# Substitutions in a minibinder against a Nannocystis ester cyclase

The target is an ester cyclase from Nannocystis, with the sequence: MLRFYEEALNAGREEAFTELLAPDVAYFNPATGTARGPEGVLAAIRGLRAAFPDLRYTVEELIAEGDRVAARFTLRGTHRGPFRGRAATGRTVEIGGSTHYRVAGGKLTEVRVFADFLGLLRQIGVEL

The starting design is a 93-residue minibinder: SVEEVAGELERLFQEGIRLLEEAIRDPSQAERLERELAEVLREAERRIAEHERYMMVERDVETAFPALEIFDNSFDNYLAALAEYEEAKAARS

Predicted complex (target, then binder):
Amino acid sequence: MLRFYEEALNAGREEAFTELLAPDVAYFNPATGTARGPEGVLAAIRGLRAAFPDLRYTVEELIAEGDRVAARFTLRGTHRGPFRGRAATGRTVEIGGSTHYRVAGGKLTEVRVFADFLGLLRQIGVEL
Amino acid sequence: SVEEVAGELERLFQEGIRLLEEAIRDPSQAERLERELAEVLREAERRIAEHERYMMVERDVETAFPALEIFDNSFDNYLAALAEYEEAKAARS
Repeated sequence: MLRFYEEALNAGREEAFTELLAPDVAYFNPATGTARGPEGVLAAIRGLRAAFPDLRYTVEELIAEGDRVAARFTLRGTHRGPFRGRAATGRTVEIGGSTHYRVAGGKLTEVRVFADFLGLLRQIGVEL
Repeated sequence: SVEEVAGELERLFQEGIRLLEEAIRDPSQAERLERELAEVLREAERRIAEHERYMMVERDVETAFPALEIFDNSFDNYLAALAEYEEAKAARS
């Protein structure tokens, strides 16, 4: 699963990732907001890719137990498109985070991203 | 609770918006209003960290979803107000 996750998302093949998603999947990501269902998740992922076309995840740690999986990652990219109302800055970003999954029936039913969103905003020049 | 923290964040971002809008209307007060904003944002940063901790432990998707939506919407509204202030400030230079 996570080898496919890394290859699919890093290679820009977000549709392949959505094949793992349950019809009722709940998606939480502070960078993109929430979504339900595979089409909603795909839209969120594509929006993030549009803002950071060279977006790359490196999985640093993977833990699985029962129906839950957690991946700690480092995310890198360059701000090349609109993001949360901010025009492209050309700045590079590097943040850490984790994604927490729930699996049922061989499909992902929850995807929760916890990442340094404030750090991301600061790296593209948004001072709070 | 995650709902309580989300509500607190919404109030803080609304106060931030008010300060930014006032700074646009009255540039002579901008330095004072920016100092007040800094205090509001320091508290908001603490509450964002608290919100993330609650979101990590909240098992119930139906509880977690609305709380994140409140945060996300109110933060977007704040970022829009900040962008407007930055444009107004730049135009006066």

The site spans target strands carrying F28, T34, R36, R112 and F114, a helical target patch of F117, L118 and L121, and target loops carrying R84, R86 and L128. The binder faces it with helix 2, helix 3 and the loop between them. Below, target residues are always marked as such, and all others belong to the binder.

All structures and effects on binding described here are computed predictions, and none comes from a laboratory test. Each design is made from, and compared with, the parent sequence, meaning the best one so far.

## 1. E69D and D72N

On helix 3, E69 hydrogen-bonds to target T34 and D72 forms a salt bridge with target R84. Are E69D and D72N tolerated without loss of predicted affinity?

Yes, predicted affinity is about the same, and the parent sequence stays. D69 keeps the hydrogen bond, while N72 trades the salt bridge for a hydrogen bond to the backbone of target P30. Packing is gained at target P30 and lost at target F28 and A35, so the changes may offset each other.

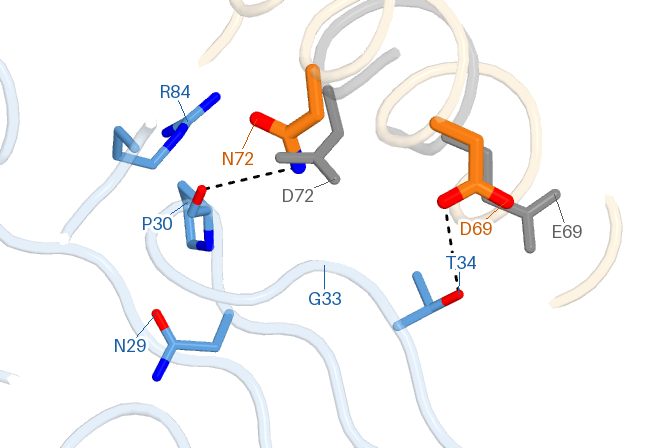
E69D and D72N near target P30, T34 and R84, with old side chains in gray, new ones in orange and target residues in blue. Here and below, any dashes link polar atoms that lie close in one sampled model; the description keeps to bonds found in a majority of the models.

## 2. M56V and F65S

M56, on helix 2, rests on target F114, and F65, on helix 3, covers target A26, F28, T34, A35 and R36. Do M56V and F65S leave predicted binding unchanged?

No, predicted binding goes down, and the pair is dropped. The binder can no longer be placed reliably. Losing the broad ring of F65 is a plausible cause, though this design does not separate the substitutions.

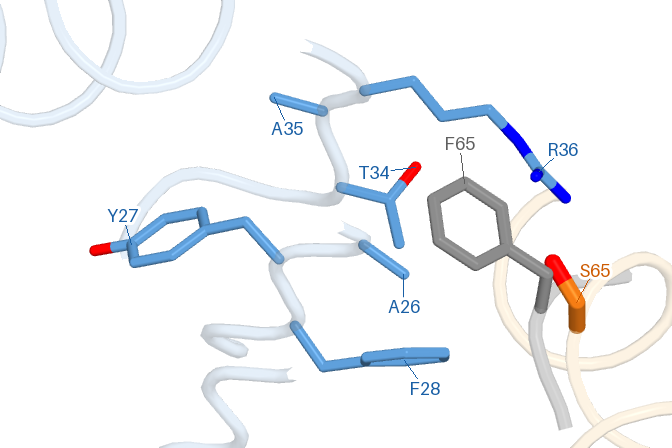
F65S laid onto the parent's pose, beside target A26, F28, T34 and R36.

## 3. R59E and L68F

R59, in the loop, makes a backbone hydrogen bond with target R112 and lies near target R68 and R102. L68, on helix 3, touches target F28 and T34. Should R59E with L68F be considered a predicted gain-of-binding variant?

Yes, it is predicted to gain binding, and it becomes the parent sequence. E59 only grazes target R68, E110 and R112, while F68 lies against target F28. I48 and F71 now reach target F117, although D72 loses its salt bridge. Relief of repulsion between arginines and a new pairing of aromatic rings could both contribute, and neither can be credited alone.

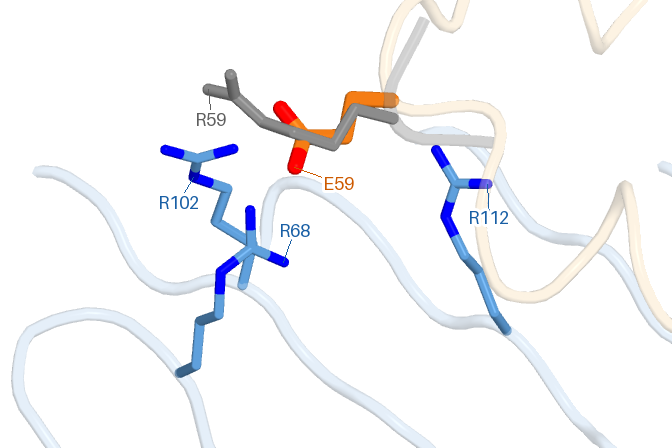
R59E with target R68, R102 and R112.

## 4. N73R

N73 sits on helix 3 and has no consistent contact with the target. Is predicted binding lost with N73R?

No, it is predicted to be preserved, and the parent sequence stays. R73 finds no lasting partner either, which probably explains the tolerance. Contacts of I48 and F71 with target F117, and of M55 with target P30, disappear at no evident cost.

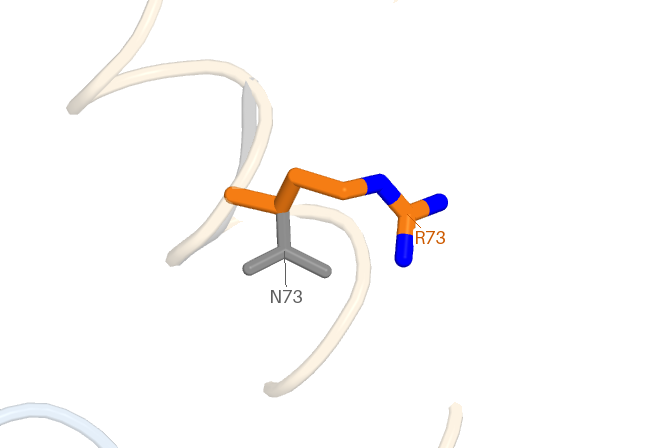
N73R, with no target residue close enough to be drawn.

## 5. E52F and M56V

On helix 2, E52 touches target F117 and M56 touches target H100 and F114. Does the variant with E52F and M56V lose predicted affinity for the target?

No, predicted affinity is preserved, but with no gain the pair is not kept. F52 meets target P30 and F117, and V56 still reaches target F114, while I48 and F71 lose packing on the target's helical patch. Valine may be an adequate hydrophobic substitute, or F52 may make up for it.

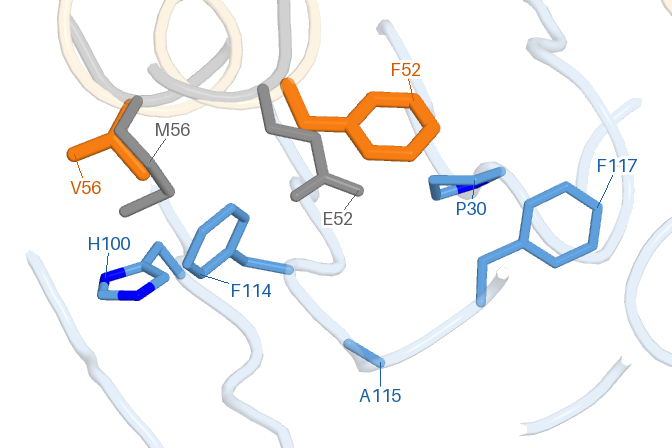
E52F and M56V with target P30, H100, F114 and F117.

## 6. F75W

F75, on helix 3, nestles among target F117, L121 and L128. Is F75W tolerated without loss of predicted affinity?

No, predicted affinity falls, and phenylalanine stays. W75 touches target F117, L118 and L121, but neither it nor Y78 now packs against target L128. L79 also loses its backbone hydrogen bond with target R86. The larger ring seems to fit this patch only by unsettling its neighbors.

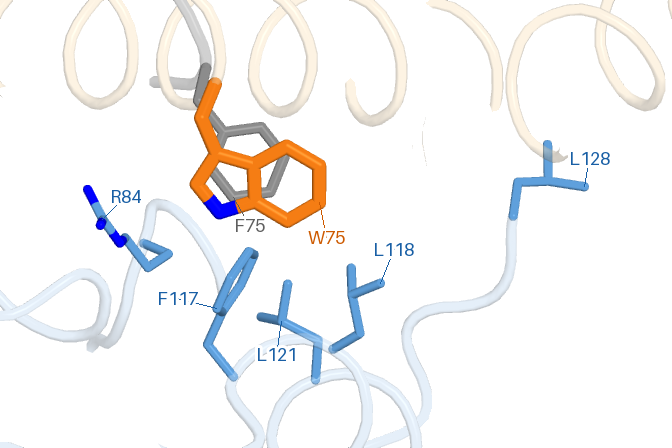
F75W with target F117, L118, L121 and L128.

## 7. E45A and A83R

E45, on helix 2, brushes target L118 and L128, and A83, on helix 3, just reaches target R86. Do E45A and A83R leave predicted binding unchanged?

No, predicted binding goes down, and neither is kept. A45 has no stable contact, R83 hydrogen-bonds to the backbone of target G85, and L79 loses its bond with target R86. A positive charge beside target R84 and R86 may be unfavorable, but shortening E45 could matter too.

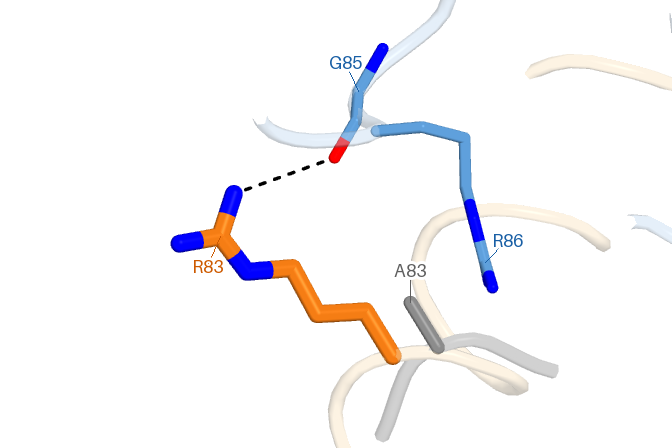
A83R with target G85 and R86.

## 8. Y78R

Y78, on helix 3, leans on target L128. Should Y78R be considered a predicted gain-of-binding variant?

No, predicted binding falls sharply, and tyrosine stays. No dependable arrangement of the complex emerges. The tyrosine's modest contact hardly explains so large an effect. A charge beside the hydrophobic patch, or a disturbance of the binder's own packing, might be responsible.

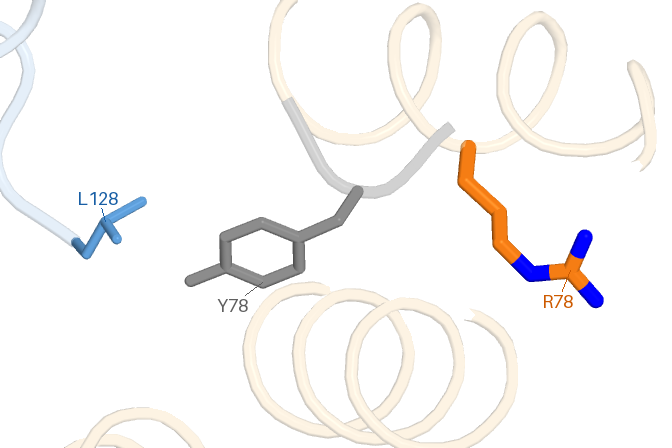
Y78R laid onto the parent's pose, beside target L128.

## 9. V61E and L79D

V61, early in helix 3, touches target A26 and E110. Farther along, L79 touches target R84 and makes a backbone hydrogen bond with target R86. Is predicted binding lost with V61E and L79D?

Yes, predicted binding declines steeply, and the pair is dropped. The binder's position becomes uncertain. E61 would bring a negative charge up to target E110, and aspartate is a poor helix former that lacks leucine's packing surface, so either could be at fault.

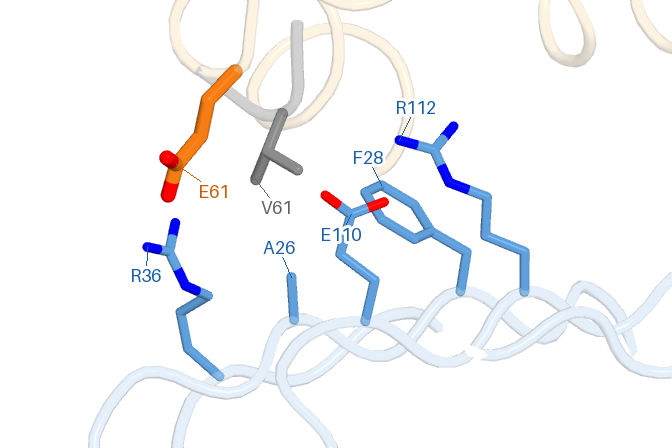
V61E laid onto the parent's pose, near target A26, F28, E110 and R112.

## 10. F75E

F75 occupies the hydrophobic patch of target F117, L121 and L128. Does the F75E variant lose predicted affinity for the target?

Yes, much of the predicted affinity is lost, and the parent sequence stays. The complex has no well-defined pose. A carboxylate is costly to remove from water, and these nonpolar side chains probably offer it nothing in return.

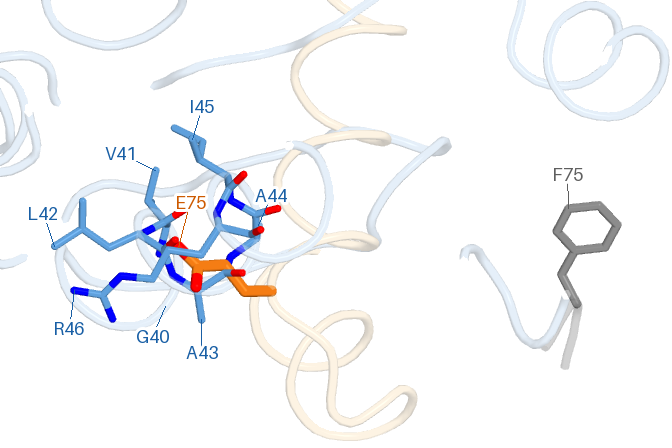
F75E, drawn with target residues G40 through R46.

## 11. A83Y

A83, late in helix 3, makes only glancing contact with target R86. Is A83Y tolerated without loss of predicted affinity?

Yes, and predicted affinity even improves, so A83Y joins the parent sequence. Y83 lies across target G85, R86 and V126 and hydrogen-bonds to the backbone of target R84. The ring appears to cover loop surface that alanine cannot reach, outweighing some packing lost by I48, Y78 and L79.

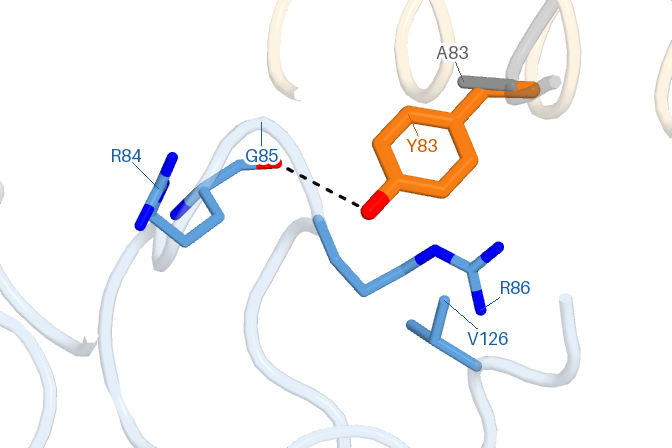
A83Y with target R84, G85, R86 and V126.

## 12. Y78V and Y83F

Y78 now only skims target L128, while Y83 touches target G85, R86 and V126 and bonds to the backbone of target R84. Do Y78V and Y83F leave predicted binding unchanged?

No, predicted binding goes down, and both tyrosines stay. V78 makes no regular contact, and F83 keeps the packing but lacks the hydroxyl for the hydrogen bond. That bond may matter, though valine, smaller and less suited to a helix, could share the blame.

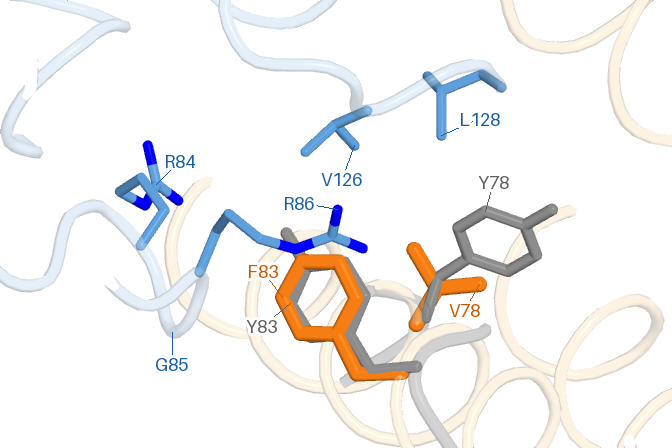
Y78V and Y83F with target R84, R86, V126 and L128.

## 13. E58N and F75R

E58, in the loop, makes a backbone hydrogen bond with target R112, and F75 sits against target F117, L121 and L128. Should E58N with F75R be considered a predicted gain-of-binding variant?

No, it is predicted to lose binding by a wide margin, and it is dropped. Its placement is too uncertain for contacts to be read. By analogy with F75E, a charge in the hydrophobic patch is a likely cause, but E58N may add to the loss.

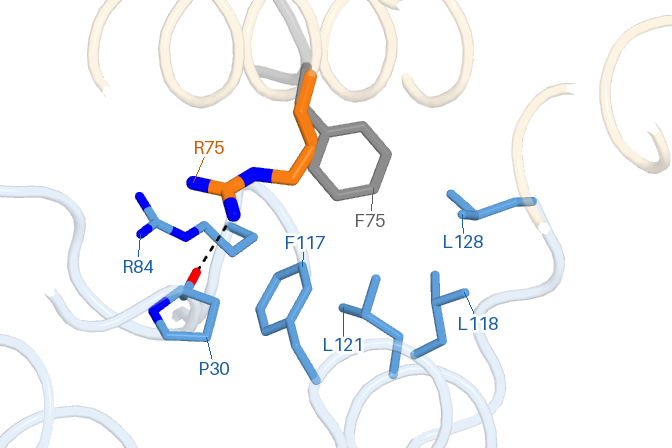
F75R with target F117, L118, L121 and L128.

## 14. F65S

F65 spreads over target F28, T34, A35 and R36 on the strands. Is predicted binding lost with F65S alone?

Yes, predicted binding declines, and phenylalanine stays. S65 scarcely reaches target T34, and the binder shifts. M55 leaves target F28 and F114 for target T34, and V61 leaves target E110. The ring therefore seems to hold the binder in register, and the contacts of the shifted pose apparently do not replace it.

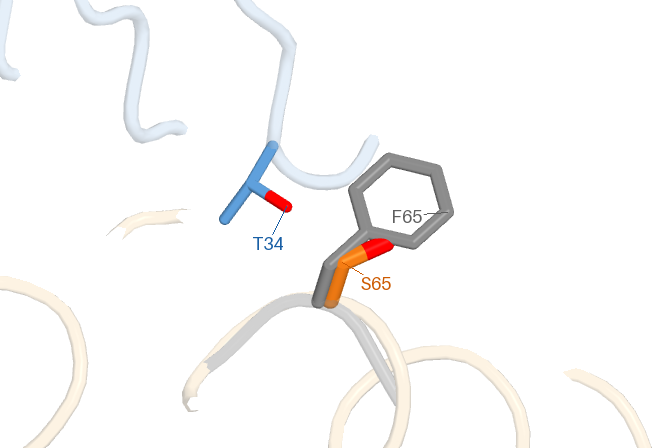
F65S beside target T34, with the parent binder laid onto the new pose.

## 15. E58D

E58 engages target R112 through a backbone hydrogen bond. Does the E58D variant lose predicted affinity for the target?

Yes, predicted affinity drops, and glutamate stays. D58 forms salt bridges with target R68 and R102 but comes close to the like charge of target E110. Both its own backbone bond and that of M55 with target R112 are gone. The repulsion and lost bonds probably cost more than the salt bridges return.

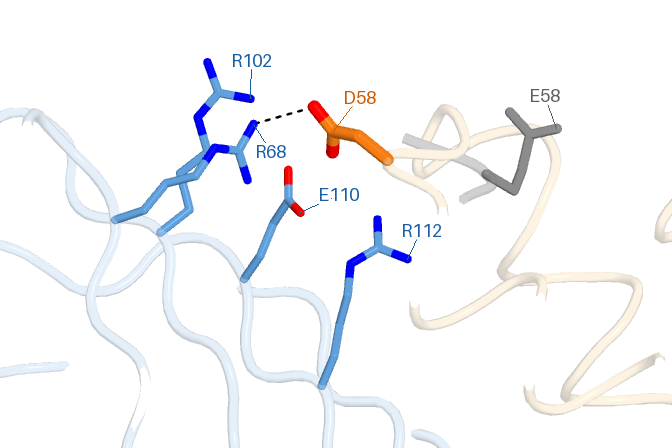
E58D with target R68, R102, E110 and R112, the parent binder laid onto the new pose.

## 16. D72I

D72, midway along helix 3, now touches target G33 and hydrogen-bonds to the backbone of target T34. Is D72I tolerated without loss of predicted affinity?

Yes, and predicted affinity improves greatly, so D72I joins the parent sequence. I72 settles on target P30 and G33. Elsewhere, F68 gains contact with target N29, E45 with target L118 and E52 with target F114, while M55 leaves target P30. This proline and glycine surface seems to prefer a nonpolar partner, which fits the lack of gain when polar N72 accompanies E69D.

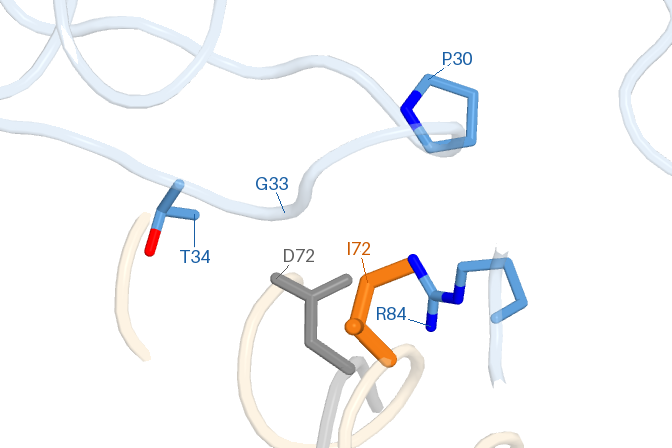
D72I with target P30, G33, T34 and R84.

## 17. E69H

E69 both rests against target T34 and hydrogen-bonds to it. Does E69H leave predicted binding unchanged?

No, predicted binding goes far down, and glutamate stays. No trustworthy pose is found. Aspartate keeps the hydrogen bond in design 1, so a carboxylate may suit this threonine in a way that a bulkier, mostly neutral ring cannot.

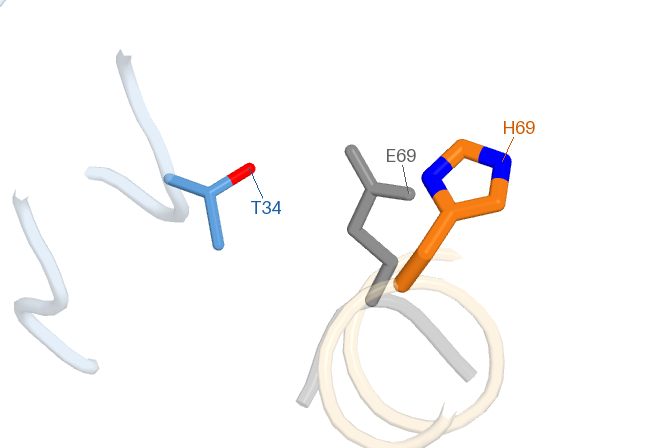
E69H laid onto the parent's pose, beside target T34.

## 18. M56S

M56, near the end of helix 2, presses against target F114. Should M56S be considered a predicted gain-of-binding variant?

No, it suffers a large predicted loss of binding, and methionine stays. The binder has no reliable placement. Small, polar serine probably leaves target F114 poorly covered, whereas valine, alongside E52F in design 5, still offers it a hydrophobic surface.

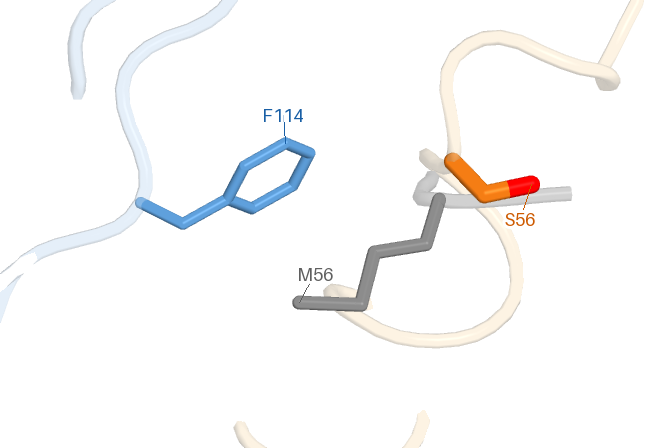
M56S with target F114.

## What does this target want from a binder?

The best design overall comes from design 16, carries R59E, L68F, D72I and A83Y, and is predicted to bind far better than the start, with a confidently modelled interface: SVEEVAGELERLFQEGIRLLEEAIRDPSQAERLERELAEVLREAERRIAEHERYMMVEEDVETAFPAFEIFINSFDNYLAALYEYEEAKAARS

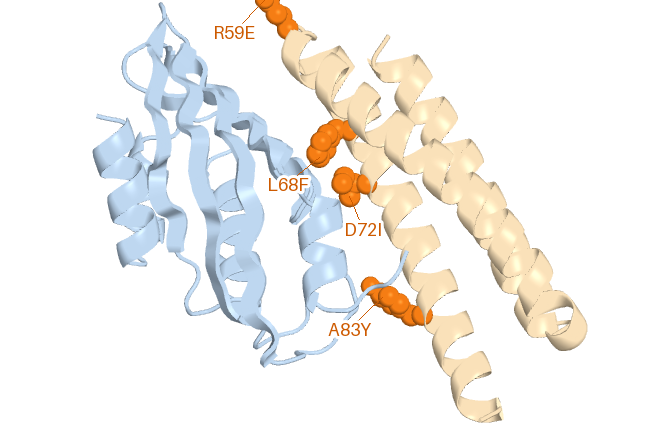
The whole final complex, with the target in pale blue, the binder in pale orange and the side chains that differ from the start as orange spheres.

The predictions favor a hydrophobic stripe along helix 3. F65 and F68 cover the strands around target F28, I72 covers target P30 and G33, and F75 fills the patch of target F117, L118, L121 and L128. On helix 2, M55 and M56 supply nonpolar surface for target F114. At position 83, tyrosine offers the target's loop both a ring and a hydrogen bond.

Around this core, the favored side chains are acidic. E69 bonds to target T34, and E58 preserves the backbone bonding with target R112. E59, E62, D76 and E86 pair with target R68, R36, R84 and R86 respectively, although none of these pairings is tested alone, and the gain with E59 is shared with F68.

The predictions argue against a charge or a larger ring at position 75, serine at 56 or 65, aspartate at 58, histidine at 69 and arginine at 78. Acids at 61 and 79 and arginine at 83 are also suspect, though each appears only in a paired substitution.